Shaping a minibinder against a Marinoscillum SiaC family protein

A helical phenylalanine, with lysines nearby, marked the binding site on the target, a SiaC family regulatory phosphoprotein domain-containing protein from Marinoscillum.

Target sequence: MITHYATNAALAHQFISKRSELTIEPTVNTPFLRYSSAHQLLMIKGSSVKPDMHEFYSNALETFKTELRDSDRLKVYLCFKDLNTSTAKVLFDLFKYLRTRALRGTDVQVVWGAEVTNQEMIETGRDFSEIYELKFRFLTDLDF

Starting minibinder, 63 residues: SYEGVDPSKLTRAQLIEELQALAERKPDLKFLVKSFVVPPGDPYAFSKEEYVELVERVRKVVQ

Folding the sequences together gives this model.
């Protein structure tokens, strides 16, 4: 953000980009996804097991990275019921990106939710946190 | 396994073998490592460079 009022066009552009919102409703094999530019927030919940999950995530993640590239804060809430290899590759790229932002001073907040009976997802979240050196907040009652 | 070998010197198949060996030493990595291992030619396969990075990261966690 510049230090004072910009031209009308520049100000309108910044105002519009801060209002971007995206919601994708869940299916049996694709998750709920919400992105909010105004809240610097990406939320993903449910089953992520369609064969090409890269296609499912690509627009939302591109938007998240582009619109929030200068944000001081990023909030990412993840609550997977299950995930497959294509999702694992998406998460590999996402957490690499988040680690890069954290190293450059961005306040990166990751919340990893998993049901208490879902030991595989609990361990998966711990493993991602360790291998990317990102401190996750772990919850078993994350509802959204 | 390939303990102590620079991962950039390994083939893709050797990198996968190394990940599987690391998961034997830290069994709670088993689900995650299974998610990363796919046959060559799969459109969702990790590149060799991605496997090098993954081995580097997983080694730190196992050590």
């Amino acid at each position: 953000m510049i230090t004072h009022y910009a031209t009308n066009a520049a100000l309108a552009h910044q105002f519009i980009s801060k209002r971007s919102e995206l919601t994708i409703e869940p299916t049996v094999n694709t998750p709920f996804l919400r992105y909010s530019s105004a809240h610097q927030l990406l939320m993903i919940k449910g089953s992520s097991v369609k064969p090409d999950m890269h296609e499912f995530y690509s627009n939302a993640l591109e938007t998240f990275k582009t619109e929030l590239r200068d944000s001081d804060r990023l909030k990412v809430y993840l609550c997977f019921k299950d995930l497959n290899t294509s999702t694992a590759k998406v998460l590999f790229d996402l957490f690499k990106y988040l680690r890069t932002r954290a190293l450059r001073g961005t306040d990166v907040q990751v919340v990893w939710g998993a049901e208490v009976t879902n030991q595989e997802m609990i361990e998966t979240g711990r493993d991602f946190s360790e291998i990317y050196e990102l401190k996750f907040r772990f919850l078993t009652d994350l509802d959204f | 396994s390939y303990e102590g070998v620079d991962p950039s010197k390994l083939t893709r198949a050797q990198l996968i073998e190394e990940l599987q060996a690391l998961a034997e030493r830290k069994p709670d990595l088993k689900f995650l490592v299974k998610s990363f291992v796919v046959p060559p030619g799969d459109p969702y396969a990790f590149s060799k460079e991605e496997y090098v990075e993954l081995v580097e990261r997983v080694r730190k966690v196992v050590q």

All structures and outcomes described here were predicted by computer, and none was checked by experiment.

The first candidate, F46Q+V61F, scored far below the starting design. Binder F46 had rested against target K89 and F92, and binder V61 against target E130 and I131. The new complex could not be modelled reliably. Losing an aromatic ring, crowding the valine's place, or both may have been responsible.

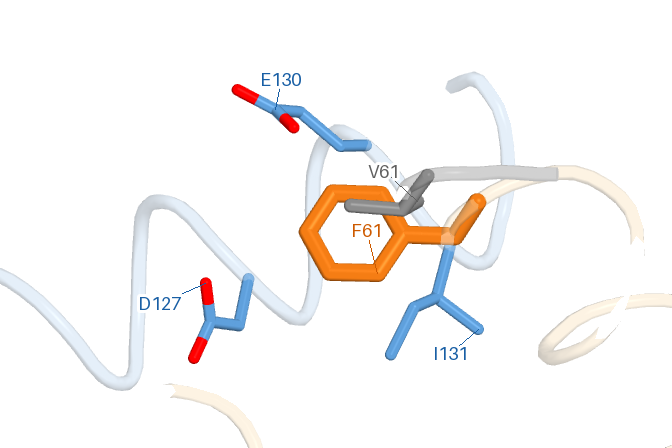
V61F beside target D127, E130 and I131, with the old side chain gray, the new one orange and target residues blue. These views use one predicted model apiece and draw its polar contacts as dashes; the discussion ignores those that don't recur across predictions.

S35A, in the binder's second helix, scored about level with the start and was not kept. The backbone hydrogen bond with target T85 survived, suggesting that the serine hydroxyl was dispensable, although binder E53 and K60 lost contacts with target F92 and E133, respectively.

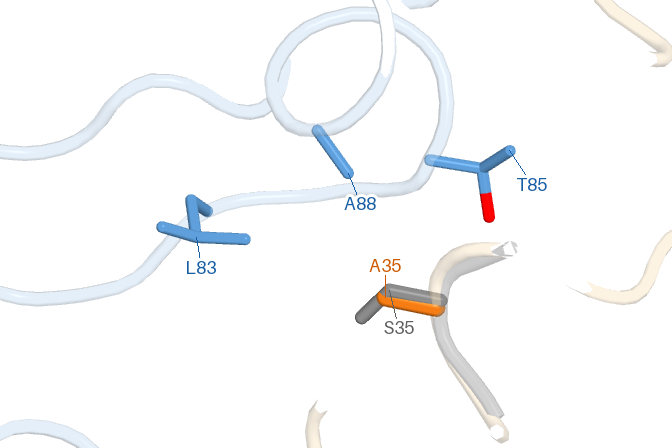
S35A near target L83, T85 and A88.

F36W was predicted to bind far more weakly than the start. This second-helix phenylalanine had lain against target A88 and F128. Tryptophan gave no dependable structure, but its larger ring may not have fitted there.

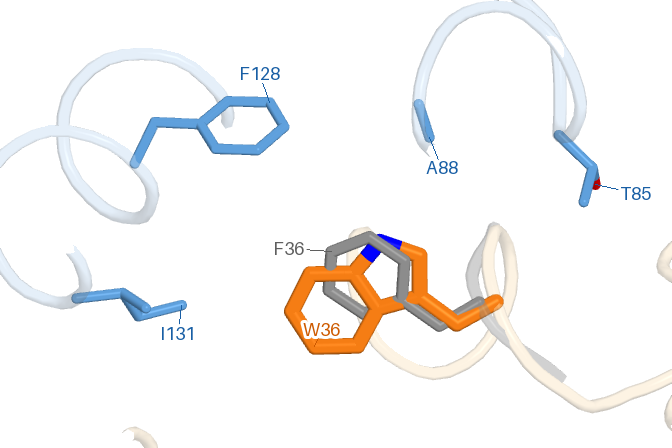
F36W with target T85, A88, F128 and I131.

F46W brought a predicted loss. The binder's loop phenylalanine had touched target K89 and F92, and the placement with tryptophan was uncertain. Aromatic character alone was apparently not enough at this position.

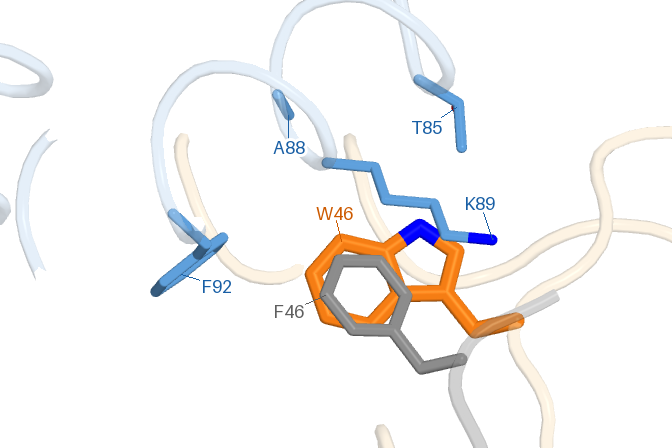
F46W beside target T85, A88, K89 and F92.

With E53M, the design was expected to be a much weaker binder. From the third helix, the glutamate had contacted target F92 and formed a salt bridge with target K96. No reliable complex emerged, but removing a negative charge beside that lysine was a plausible cost.

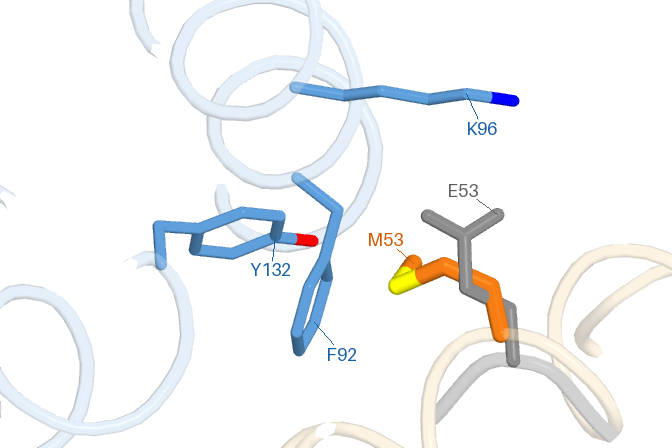
E53M near target F92, K96 and Y132.

Y44H+E53D left predicted binding about unchanged and was not carried forward. In the binder's loop, histidine kept the tyrosine's contacts with target D52 and S86 but lost its hydrogen bond to the target's P51 backbone. The aspartate still touched target F92 but no longer reached K96, so that salt bridge seemed dispensable in this combination.

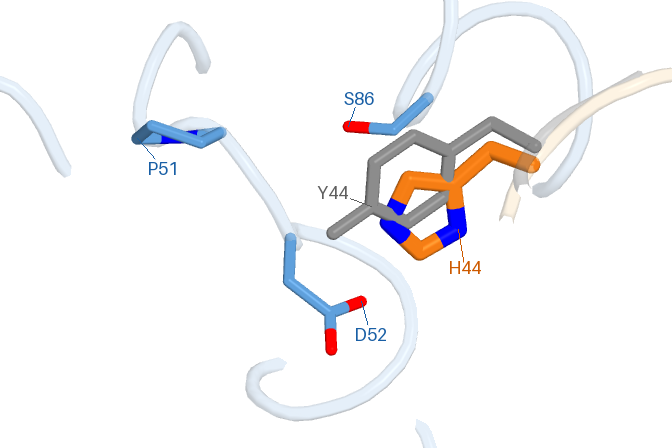
Y44H with target P51, D52 and S86.

L54M scored below the start. The third-helix leucine had leaned on target F92, and flexible methionine may have matched that ring less well, though its own contacts could not be established.

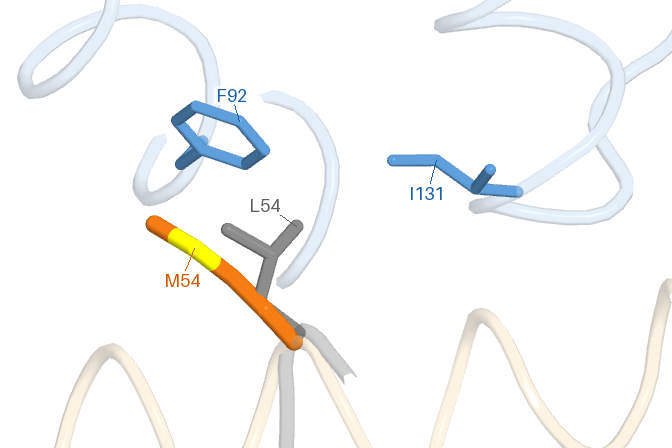
L54M beside target F92 and I131.

D28Y was predicted to bind more weakly. Binder D28, in the second helix, had sat close to the similarly charged target D127. Tyrosine removed that charge, but perhaps added too much bulk; the model was too uncertain to tell.

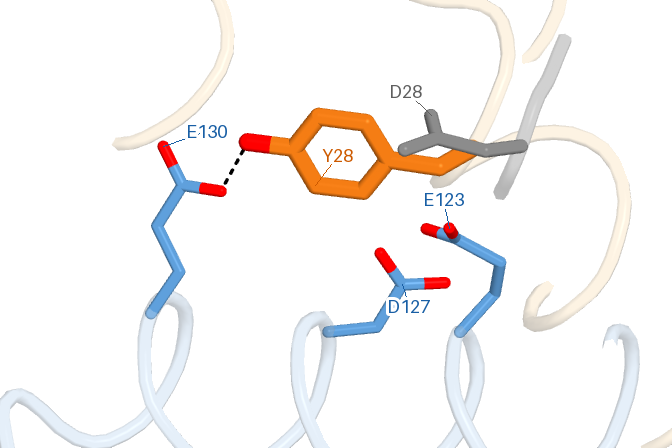
D28Y near target E123, D127 and E130.

K26L+V58S produced a large predicted loss, with no trustworthy structure. The binder's loop residue K26 had formed salt bridges with target D127 and E130, which leucine could not make. Binder V58 had only grazed target I131, but might have supported the binder's own fold. Neither replacement could be blamed alone.

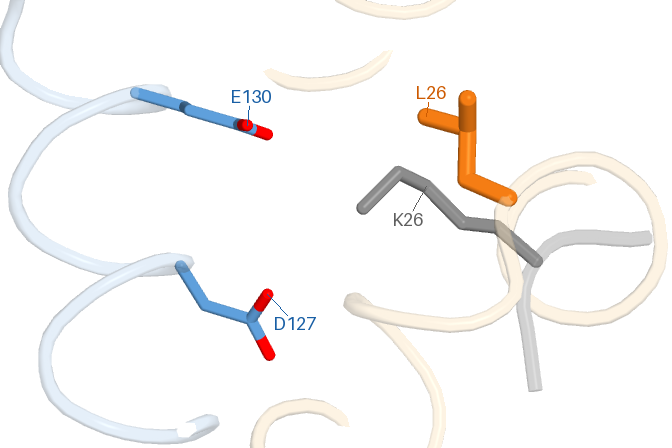
K26L with target D127 and E130.

D28S+S35A scored above the start and became the best design so far. Binder S28 hydrogen-bonded to target D127, where two negative charges had faced each other, while binder A35 touched target T85 without the earlier backbone hydrogen bond. Binder L32 and F36 gained contact with target F92, and F36 left target A88 and F128. Since S35A alone had changed little, the small, polar serine at 28 probably drove the gain, alone or together with the alanine.

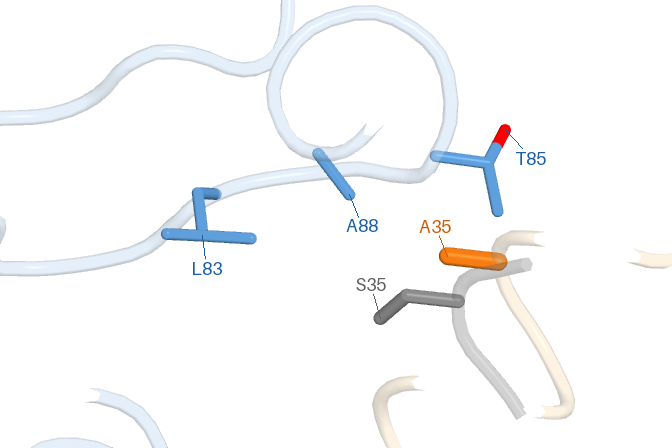
S35A beside target L83, T85 and A88.

Adding E53D gave a predicted gain and was kept. The glutamate had paired with target K96, whereas the shorter aspartate made no lasting contact with the target, so the contacts did not explain the result. The same replacement had been neutral alongside Y44H in the starting design, a reminder that accompanying changes can matter.

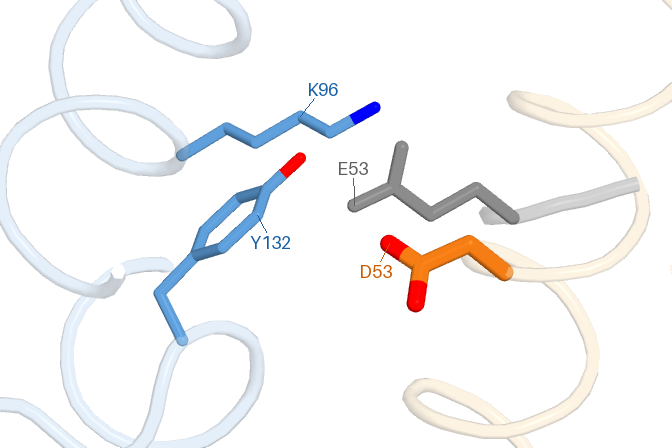
E53D near target K96 and Y132.

F36R+Y44F scored about the same as the best design so far and was set aside. Arginine lay against target F92 as phenylalanine had, perhaps using the hydrocarbon part of its side chain. Binder F44 kept the tyrosine's contact with target H54 and added one with K89, without a net benefit for the pair.

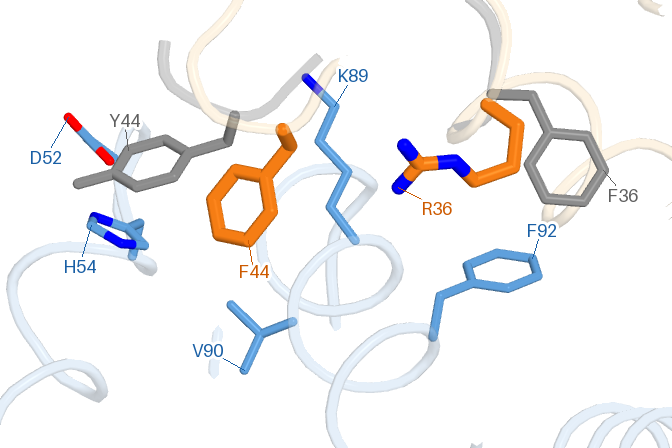
Y44F and F36R with target D52, H54, K89, V90 and F92.

The A35I candidate was expected to be a far weaker binder. Alanine had sat against target T85; isoleucine reached target L83 and A88 and made a backbone hydrogen bond with T85. However, binder K26 lost its salt bridge to target D127, and binder F31 left target L83 and N84. The branched side chain probably made room for itself at the expense of other contacts.

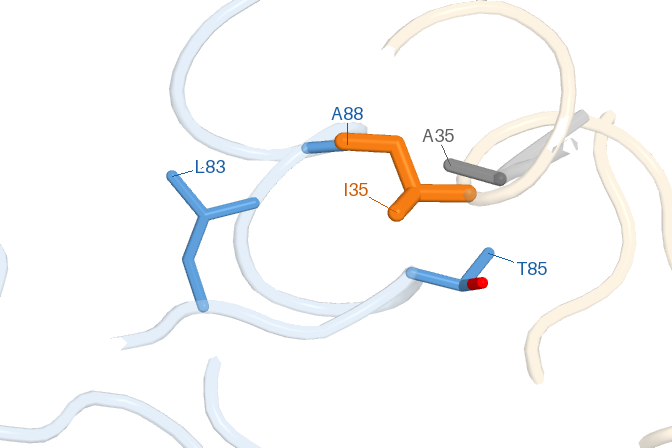
A35I near target L83, T85 and A88, with the old binder overlaid on the new pose.

L54Y was predicted to bind more tightly and was carried forward. Tyrosine kept the leucine's contact with target F92 and extended to target I131, which binder V58 ceased to touch. Binder A35 also met target F92, and binder D53 formed a salt bridge with target K96, although binder R57 came near that same positive charge. A rigid ring may have spanned this hydrophobic patch better than leucine or methionine.

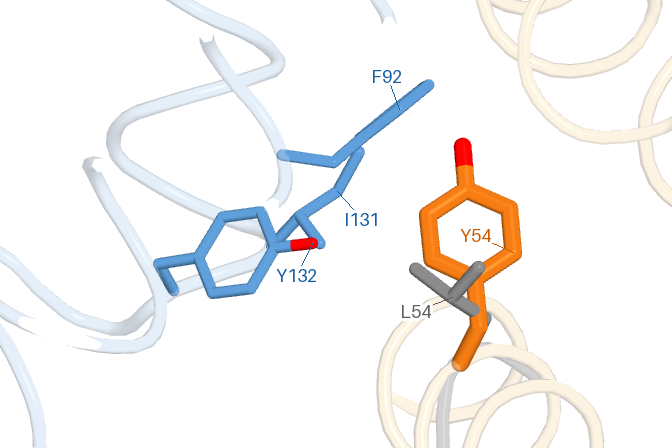
L54Y beside target F92, I131 and Y132.

V38G scored above the best design so far and took its place. The loop valine had pressed against target K89, which glycine hardly reached, but binder A35 and F36 gained backbone hydrogen bonds to that lysine. Removing the side chain may have opened a path to the backbone or let the loop bend more freely.

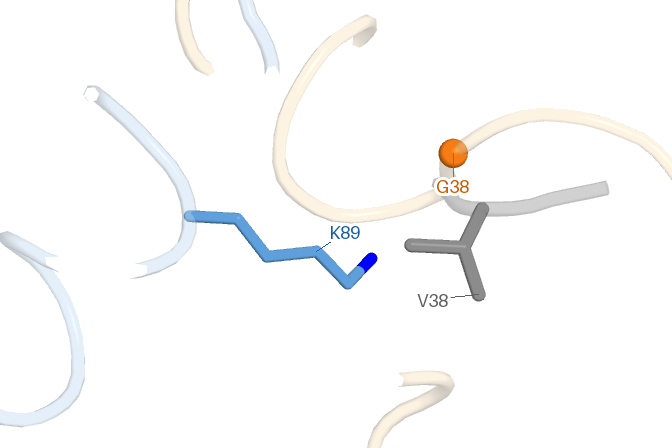
V38G next to target K89.

A35T+F46W led to a large predicted loss. Threonine touched target N84 and made a backbone hydrogen bond with T85, giving up the alanine's contact with target F92 and its bond to K89. Tryptophan retained the phenylalanine's partners, target K89 and F92. The binder shifted, and its K26 and F31 lost the same contacts as with A35I. That resemblance suggested crowding at position 35, but F46W had also scored lower on its own, so both may have contributed.

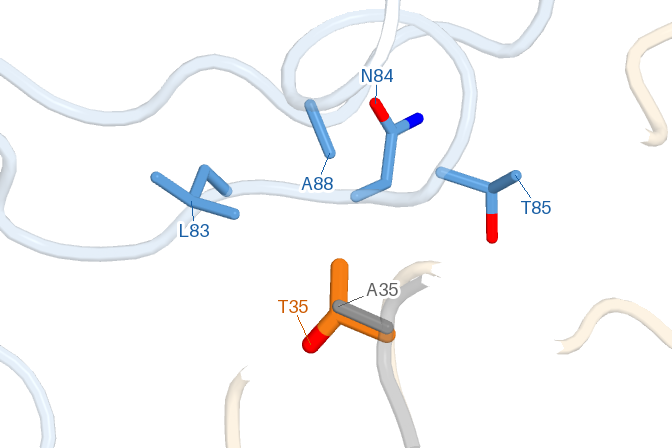
A35T near target L83, N84, T85 and A88, with the old binder overlaid on the new pose.

The best design overall carried D28S+S35A+V38G+E53D+L54Y. Its interface was modelled with confidence, and it was predicted to bind far more tightly than the start.

Final sequence: SYEGVDPSKLTRAQLIEELQALAERKPSLKFLVKAFVGPPGDPYAFSKEEYVDYVERVRKVVQ

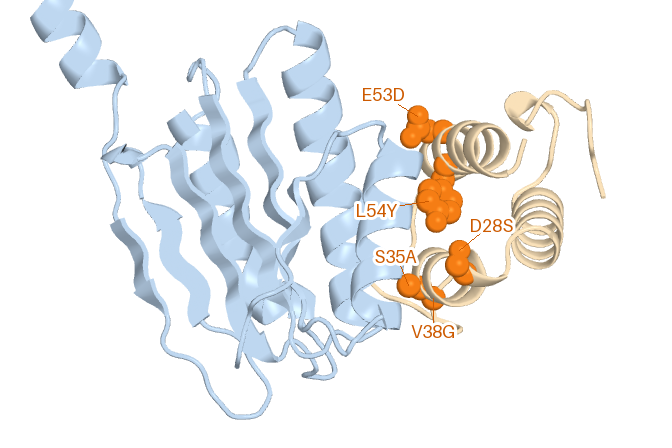
The final complex, with the target pale blue, the binder pale orange and side chains that differ from the start as orange spheres.

Taken together, the predictions favored a hydrophobic cover for target F92, supplied by binder L32, A35, F36, F46 and Y54, with the tyrosine also reaching target I131. They favored small residues near target T85 and K89: alanine at binder position 35 and glycine at 38, with the nearby backbone bonding to the lysine. At the polar edges, the preferred design set binder K26 against target D127 and E130, a small hydrogen-bonding residue at binder position 28 beside target D127, and a short acidic one at binder position 53 near target K96.

The predictions argued against isoleucine at binder position 35, tryptophan at 36 or 46, tyrosine at 28 and methionine at 53 or 54. Added bulk was favored only at 54, where the ring joined two neighboring hydrophobic residues of the target.